# Redesigning a Minibinder Against an HxlR-Type Domain

The surface covered here is a patch of helix and loop on the target, an HTH hxlR-type domain-containing protein from Streptomyces. Two exposed tryptophans give it a greasy, aromatic centre. Acidic side chains line one side, and a loop offers backbone groups for hydrogen bonding. Proteins of this family are typically DNA-binding transcription regulators.

The binder is a 64-residue helical minibinder. Every structure and every ranking below is computed, not measured; the effects are plausible, but they remain predictions.

Target sequence: MQRMADRPIAKVLDTLSRRWSIPVIYAVAEGRCRFNDLHRHLEGINHKVLIETVYRLQRDGYLDGPLTAPGGRGRTEAPPYALTGLGWQLWGLIEDIDKWSKEREQYLVRAPAEFDRLAR

Starting design: EDAIERFVRPYASILKAAENGEITDEELRVFVRRIADALGIDESDTEAMSRLRAQAQDMVDSLR

A model of the two together, with the target as the first chain:
């Protein structure tokens, strides 16, 4: 019997729970394809965290692009970052969840507040 | 301006994914629509969209 921790949904949720995964996916989907462009666009991310986030997204199969550190190579460097087909499908699911949550924001805030009020 | 130029690369990425059989034709249509909306690209301008698709396809072709 497959345990919940080994199921594919757990792997996807692990990716989405990292702070910068979703922002990087969105930025690439919207045409930001160079490491330095991503770094400037994603306010507050440090260089090392962006390297790690991009590397993990590539390892998980959502992102194509250079695996080596930026700079220092010849003029024909690795291609720009792009979502894979799997990455686009994940982006679509994230966007659906984002729309769902925004449309229901008042209920998402109200439910725990009401619970806390009643449990006093 | 920058939105239009930024649109070509994700469009090419979507076309490549569909060409590789990684997404369906319906997903291709949905993803292109959603990115165009996110970048403020007017999809009803049929001639502009045809030109952008050709540019995106050229980009896919040049990477082979």
């Amino acid at each position: 019997m497959q345990r919940m921790a080994d199921r594919p949904i757990a792997k996807v949720l692990d990716t989405l729970s990292r702070r910068w995964s979703i922002p990087v996916i969105y930025a690439v989907a919207e045409g930001r394809c160079r490491f330095n462009d991503l770094h400037r666009h994603l306010e507050g991310i440090n260089h090392k965290v962006l390297i790690e986030t991009v590397y993990r997204l590539q390892r998980d199969g959502y992102l194509d692009g250079p695996l080596t550190a930026p700079g220092g190579r010849g003029r024909t460097e690795a291609p720009p970052y792009a979502l894979t087909g799997l990455g686009w499908q994940l982006w679509g699911l994230i966007e659906d969840i984002d729309k769902w949550s925004k449309e229901r924001e008042q209920y998402l805030v109200r439910a725990p507040a009401e619970f806390d009020r009643l449990a006093r | 301006e920058d939105a239009i130029e930024r649109f070509v690369r994700p469009y090419a990425s979507i076309l490549k994914a569909a060409e590789n059989g990684e997404i369906t034709d319906e997903e291709l249509r949905v993803f292109v629509r959603r990115i165009a909306d996110a970048l403020g690209i007017d999809e009803s301008d049929t001639e502009a969209m045809s030109r952008l698709r050709a540019q995106a396809q050229d980009m896919v072709d040049s990477l082979r």

In the starting model, the binder's Phe31 and Ile35 pack on the target's Trp88 and Trp91, and Ile14 adds to the contact with Trp88. The binder's Arg34 faces the target's Glu95 and Asp96. Binder residues Arg6, Ser13 and Glu22 hydrogen-bond to the target's backbone. Each design below changes one or two binder residues in the best design so far.

## Ser13Phe and Glu22Gln

Ser13, on the first helix, hydrogen-bonds to the backbone of the target's Leu83 and to Trp88, and also packs on Trp88. Glu22, in a loop, hydrogen-bonds to the backbone of Gly85. The double swap ranks far worse, so the start remains the best design so far. Neither new side chain is placed reliably. Phe cannot replace the hydrogen bonds of Ser, a likely cost, though the pair leaves the blame shared.

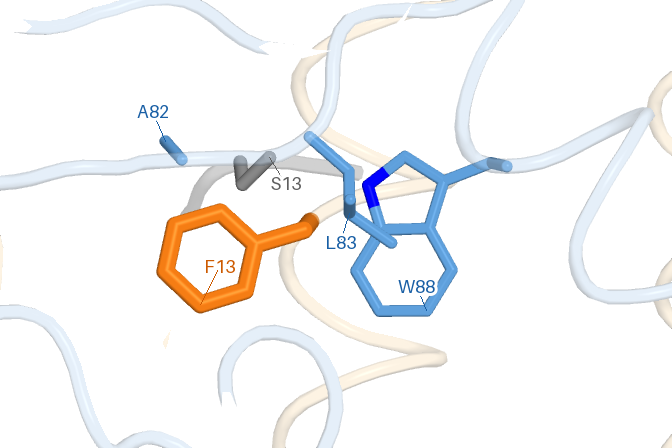
Ser13Phe near the target's Ala82, Leu83 and Trp88, with the old side chain in gray, the new one in orange and the target's residues in blue. Only one of the repeated predictions is pictured each time, with dashes for its possible hydrogen bonds; only those that persist from model to model count as bonds in the text.

## Glu22Asn and Arg34Asp

Glu22 is swapped again, now with Arg34 on the second helix. Arg34 packs on the target's Trp91, hydrogen-bonds to the backbone of Gly92 and forms salt bridges with Glu95 and Asp96. In the prediction this design comes out far behind, and the start is kept. The new contacts cannot be read with any certainty. Asp probably repels the two acids that Arg attracts, but Glu22Asn may contribute too.

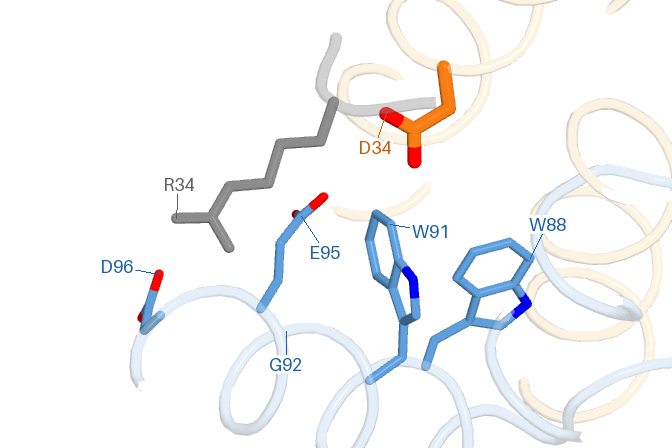
Arg34Asp, laid onto the earlier design's pose, beside the target's Trp88, Trp91, Gly92, Glu95 and Asp96.

## Glu27Asp and Phe31Ile

Both positions lie on the second helix. Glu27 hydrogen-bonds to and packs on the target's Gln89, while Phe31 packs on Trp88, Gln89 and Trp91. The modelled interface deteriorates badly, and the start still leads. No dependable position emerges for either residue. Asp is shorter than Glu, and Ile lacks the aromatic ring of Phe; either loss could matter.

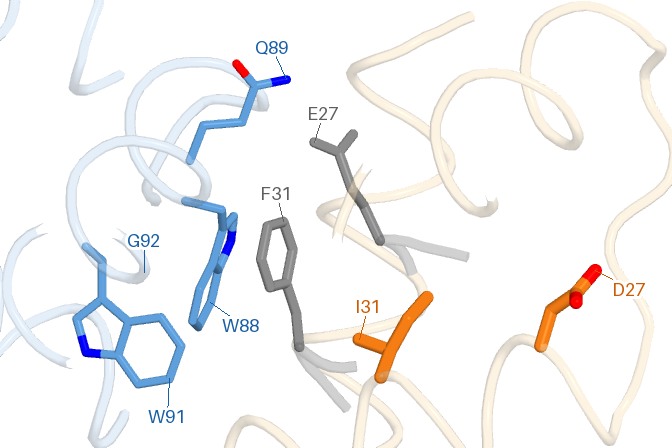
Phe31Ile and Glu27Asp near the target's Trp88, Gln89, Trp91 and Gly92.

## Glu27Gly and Phe31Leu

The same two contacts are tested with Gly at 27, which has no side chain, and Leu at 31, which is greasy but not aromatic. This design ranks far lower than the start, which is retained. Its contacts are again too uncertain to describe. Gly cannot make the side-chain bond to Gln89, and Gly also tends to loosen a helix, so Leu cannot be judged alone.

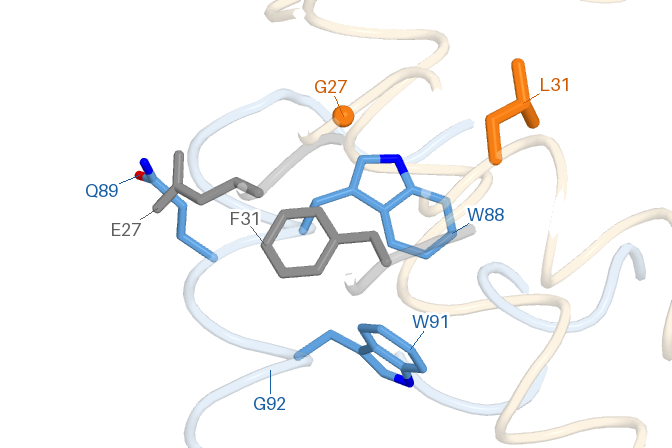
Phe31Leu and Glu27Gly, laid onto the earlier design's pose, near the target's Trp88, Gln89, Trp91 and Gly92.

## Arg34His

Here Arg34 changes alone, putting at stake its packing on Trp91, its bond to the Gly92 backbone and its salt bridges to Glu95 and Asp96. The swap ranks far worse, and Arg stays. The model gives His no settled place. His is shorter and often uncharged, so it probably answers the target's acids less well.

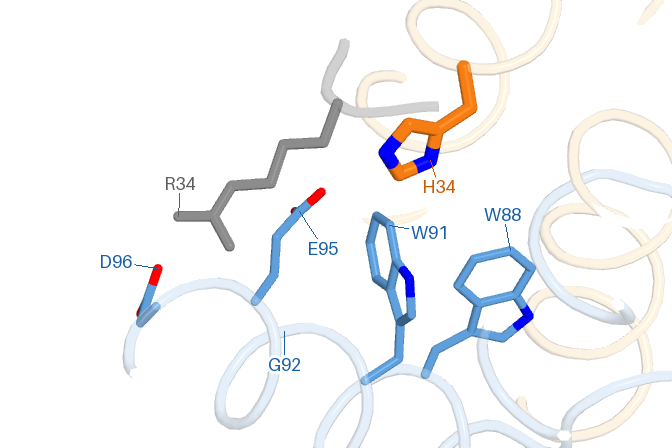
Arg34His, laid onto the earlier design's pose, with the target's Trp88, Trp91, Gly92, Glu95 and Asp96.

## Phe31Gly and Ala38Asp

Phe31 is the residue packed against both tryptophans and Gln89; Ala38, further along the same helix, only grazes the target's Glu30. Far behind in the prediction, this pair is set aside and the start goes on. Neither replacement is positioned with confidence. Gly removes the whole aromatic side chain, and Asp brings a negative charge towards Glu30, so both swaps are plausible culprits.

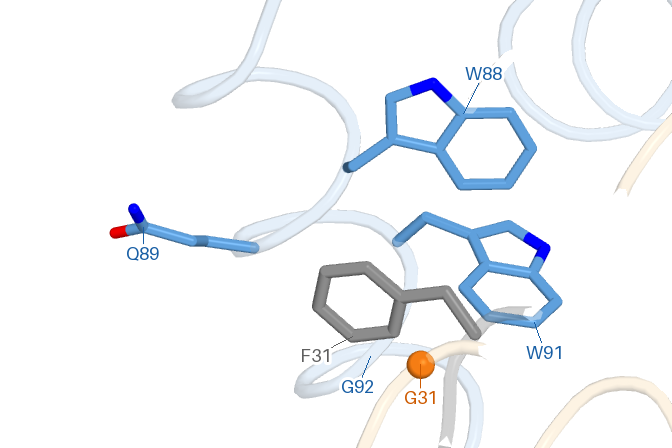
Phe31Gly near the target's Trp88, Gln89, Trp91 and Gly92.

## Arg9Ile and Ile23His

Arg9, on the first helix, packs on the target's Cys33 and Pro80 but sits near a like charge, the target's Arg34. Ile23, in the loop, packs on Gly85 and Gln89. The design ranks far lower, leaving the start in place. Where the new side chains sit is unclear. His is more polar than Ile and may suit the packing at 23 less well, but the contacts do not separate the two effects.

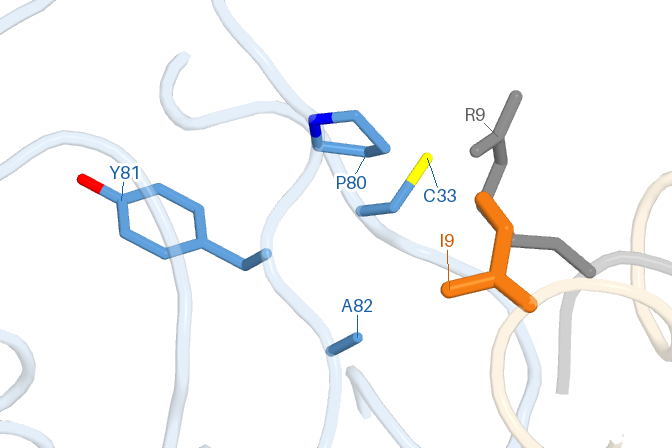
Arg9Ile near the target's Cys33, Pro80, Tyr81 and Ala82.

## Phe31Tyr

This single swap keeps the ring that packs on Trp88, Gln89 and Trp91 and adds one hydroxyl group. Even so, the modelled interface deteriorates greatly, and Phe is kept. Tyr has no trustworthy placement. The likely problem is the added polar group in a snug, largely greasy contact, since the aromatic ring itself is preserved.

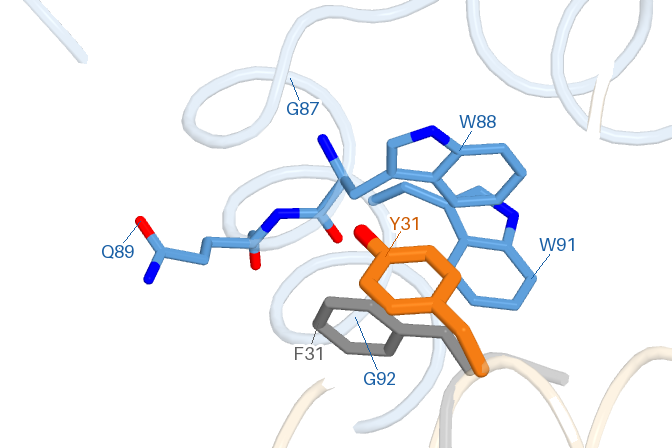
Phe31Tyr, laid onto the earlier design's pose, near the target's Gly87, Trp88, Gln89, Trp91 and Gly92.

## Glu5Thr and Ala38Lys

Glu5, on the first helix, has no lasting contact with the target, and Ala38 barely reaches Glu30. This pair ranks better than the start and becomes the best design so far. Thr5 still touches nothing steadily. Lys38 packs on the target's Glu30 and Glu95 and forms salt bridges with both, while the binder's Arg34 gives up its salt bridge to Glu95 and keeps the one to Asp96. Opposite charges probably help at 38, though the swaps were not tested apart.

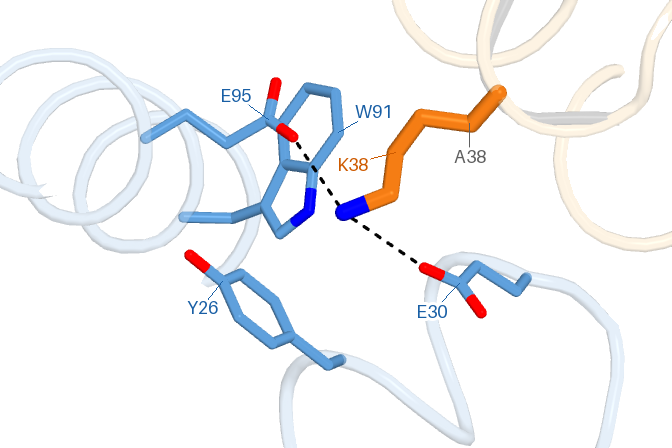
Ala38Lys near the target's Tyr26, Glu30, Trp91 and Glu95.

## Glu1Ser

From here, swaps are made in the design carrying Thr5 and Lys38. Glu1, at the flexible start of the chain, has no steady contact with the target. Changing it to Ser ranks worse, so Glu1 stays. Ser1 makes no steady contact either, and the binder's Arg6 even gains packing on the target's Arg32. The contacts do not explain the drop.

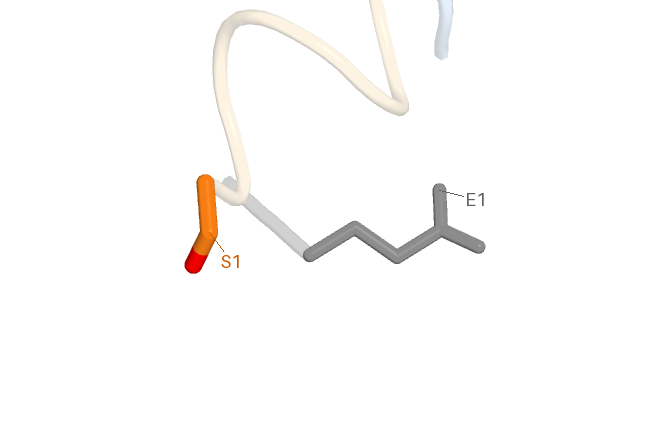
Glu1Ser, with the old binder laid onto the new pose; no target residue lies close enough to be drawn.

## Ser13Tyr and Phe31Trp

Ser13 hydrogen-bonds to the target's Trp88, and Phe31 packs on Trp88, Gln89 and Trp91. Both receive larger aromatic side chains. The result is far behind in the prediction, and the best design so far is unchanged. Neither aromatic group finds a reliable position. Added bulk may not fit, but the pair cannot show at which position.

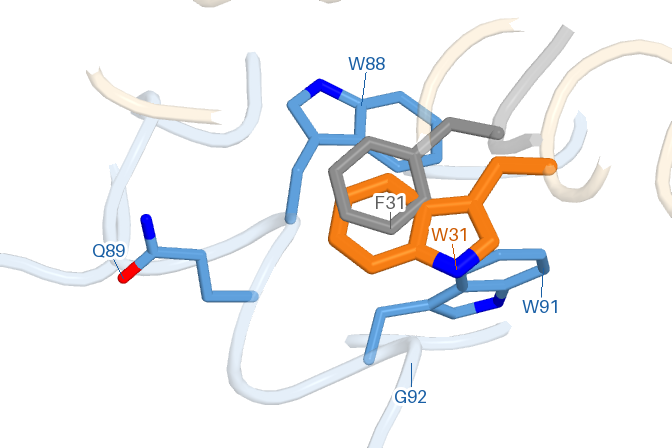
Phe31Trp near the target's Trp88, Gln89, Trp91 and Gly92.

## Arg6Trp and Glu22Ile

Arg6 hydrogen-bonds to the backbone of the target's Glu30, despite a like charge nearby at Arg32. Glu22 bonds to the backbone of Gly85 and packs on it. With both replaced, the design ranks far worse and is dropped. The new contacts are not resolved. Ile cannot hydrogen-bond through its side chain, which may account for part of the loss.

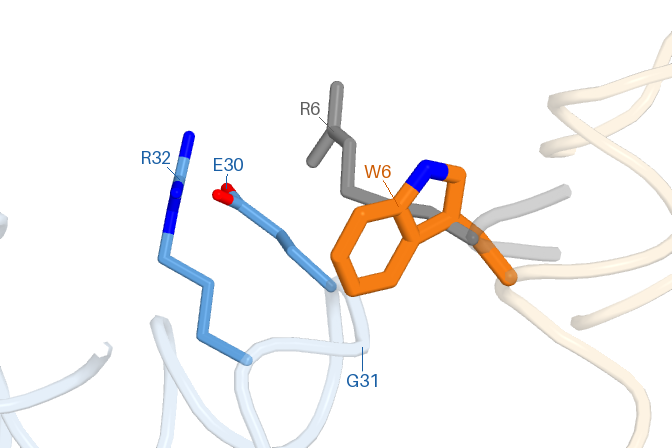
Arg6Trp near the target's Glu30, Gly31 and Arg32.

## Arg6His and Arg34Tyr

Arg6 again risks its bond to the Glu30 backbone. Arg34 risks its packing on Trp91, its bond to the Gly92 backbone and its salt bridge to Asp96. The modelled interface is much poorer, so both arginines remain. No firm placement appears for His or Tyr. Tyr lacks the positive charge that faces Asp96, a probable cost, though His6 may add its own.

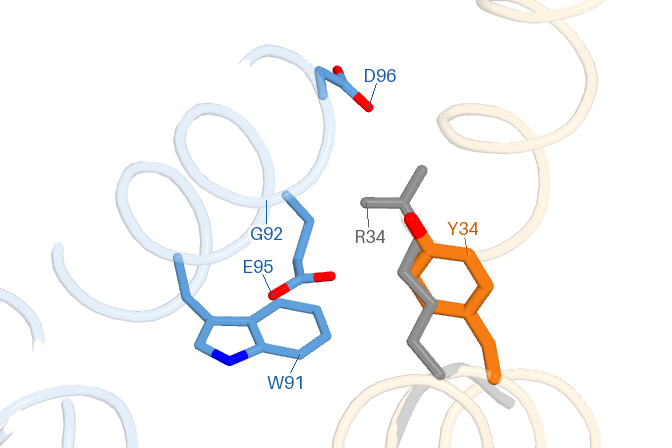
Arg34Tyr near the target's Trp91, Gly92, Glu95 and Asp96.

## Arg9Asn

Arg9 packs on the target's Cys33 and lies near the like-charged Arg34 of the target. Asn would remove that charge clash. Nevertheless, the swap ranks far lower, and Arg9 is kept. Asn's position is unsettled. Being much shorter, it probably cannot replace the packing of Arg.

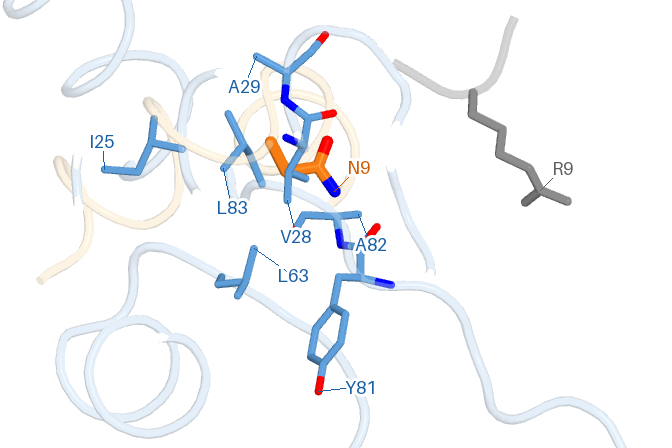
Arg9Asn, laid onto the earlier design's pose, near the target's Ile25, Val28, Ala29, Leu63, Tyr81, Ala82 and Leu83.

## Ile23Ser and Lys38His

Ile23 packs on Gly85 and Gln89, and Lys38 pairs with the acids Glu30 and Glu95. Swapping both puts the design far behind, and the best design so far holds. Neither newcomer is placed dependably. Ser offers less greasy surface and His a weaker positive charge, so either could be at fault.

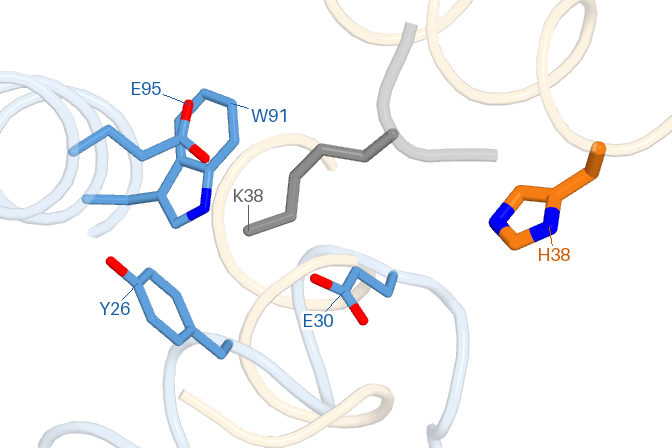
Lys38His, laid onto the earlier design's pose, near the target's Tyr26, Glu30, Trp91 and Glu95.

## Ile14Met and Ile35Leu

Ile14 packs on Trp88, and Ile35 on Ala29, Trp88 and Trp91. Both replacements are greasy. Still, the design ranks far worse, and both isoleucines stay. Met14 keeps Trp88 and adds Gly85, whereas Leu35 retains only Trp91. The lost packing at 35 is the likelier cause, but the swaps were not separated.

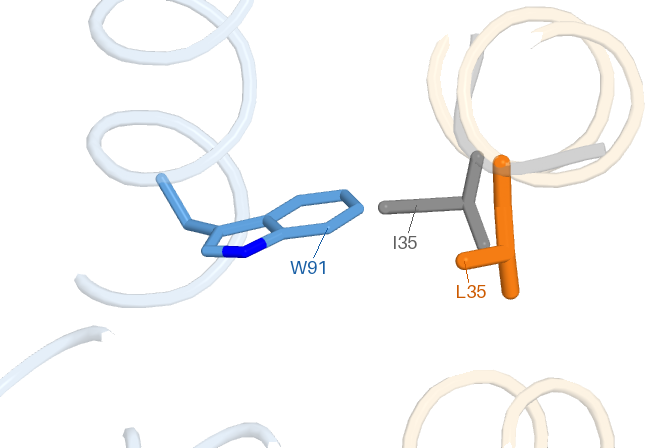
Ile35Leu beside the target's Trp91, with the old binder laid onto the new pose.

## Pro10Ala

Pro10, on the first helix, packs on the target's Ala29, Gly31 and Trp88. This lone swap to a smaller residue ranks better and is carried forward. Ala10 only brushes those three residues, but its neighbours gain: Arg6 packs on Gly31, Arg9 hydrogen-bonds to the Gly31 backbone, and Ile35 packs on Glu30. Arg9 also no longer sits close to the target's Arg34. The smaller side chain probably lets the surrounding residues fit better.

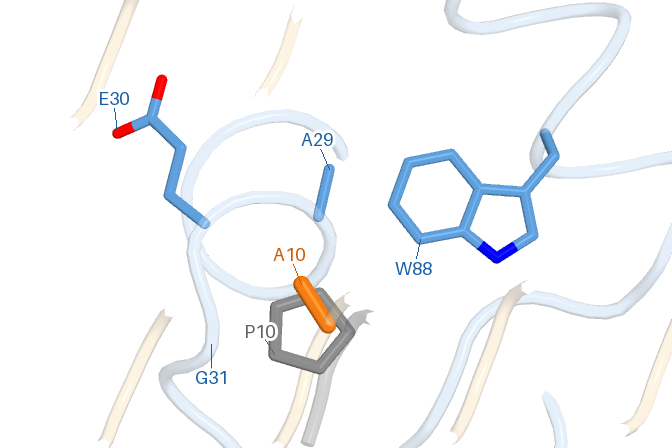
Pro10Ala near the target's Ala29, Glu30, Gly31 and Trp88.

## The Best Design

The best design overall carries Glu5Thr, Pro10Ala and Ala38Lys, and it ranks far better than the start in the prediction.

Final design: EDAITRFVRAYASILKAAENGEITDEELRVFVRRIADKLGIDESDTEAMSRLRAQAQDMVDSLR

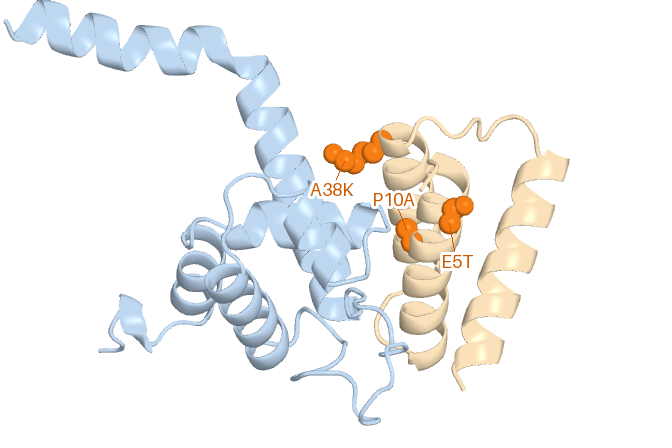
The whole final complex, with the target in pale blue, the binder in pale orange and the side chains that differ from the start as orange spheres.

## What This Target Wants from a Binder

The predictions favor a greasy centre against the target's Trp88 and Trp91. Phe31 is its clearest requirement: Tyr alone fails, and Ile, Leu, Gly and Trp fail in pairs, so neither greasiness nor an aromatic ring is enough by itself. Ile14, Ile23 and Ile35 are best left alone, although their swaps were tested only in pairs.

Facing the acids, position 34 favors Arg; His alone ranks far worse, and Asp and Tyr do so in company. Lys at 38 is promising beside Glu30 and Glu95, with the caveat that it arrived together with Glu5Thr.

Along the loop side, the predictions favor keeping Arg9, whose replacement by Asn is costly. They also lean towards Arg6, Ser13, Glu22 and Glu27 for their hydrogen bonds, with less certainty because every swap there had a partner. Position 10 favors small Ala over Pro.

The things to avoid are negative charge facing the target's acids, polar additions at Phe31 and bulk at Ser13, the last on paired evidence only. Glu1 carries a further caution: a residue without steady contact can still affect the predicted ranking.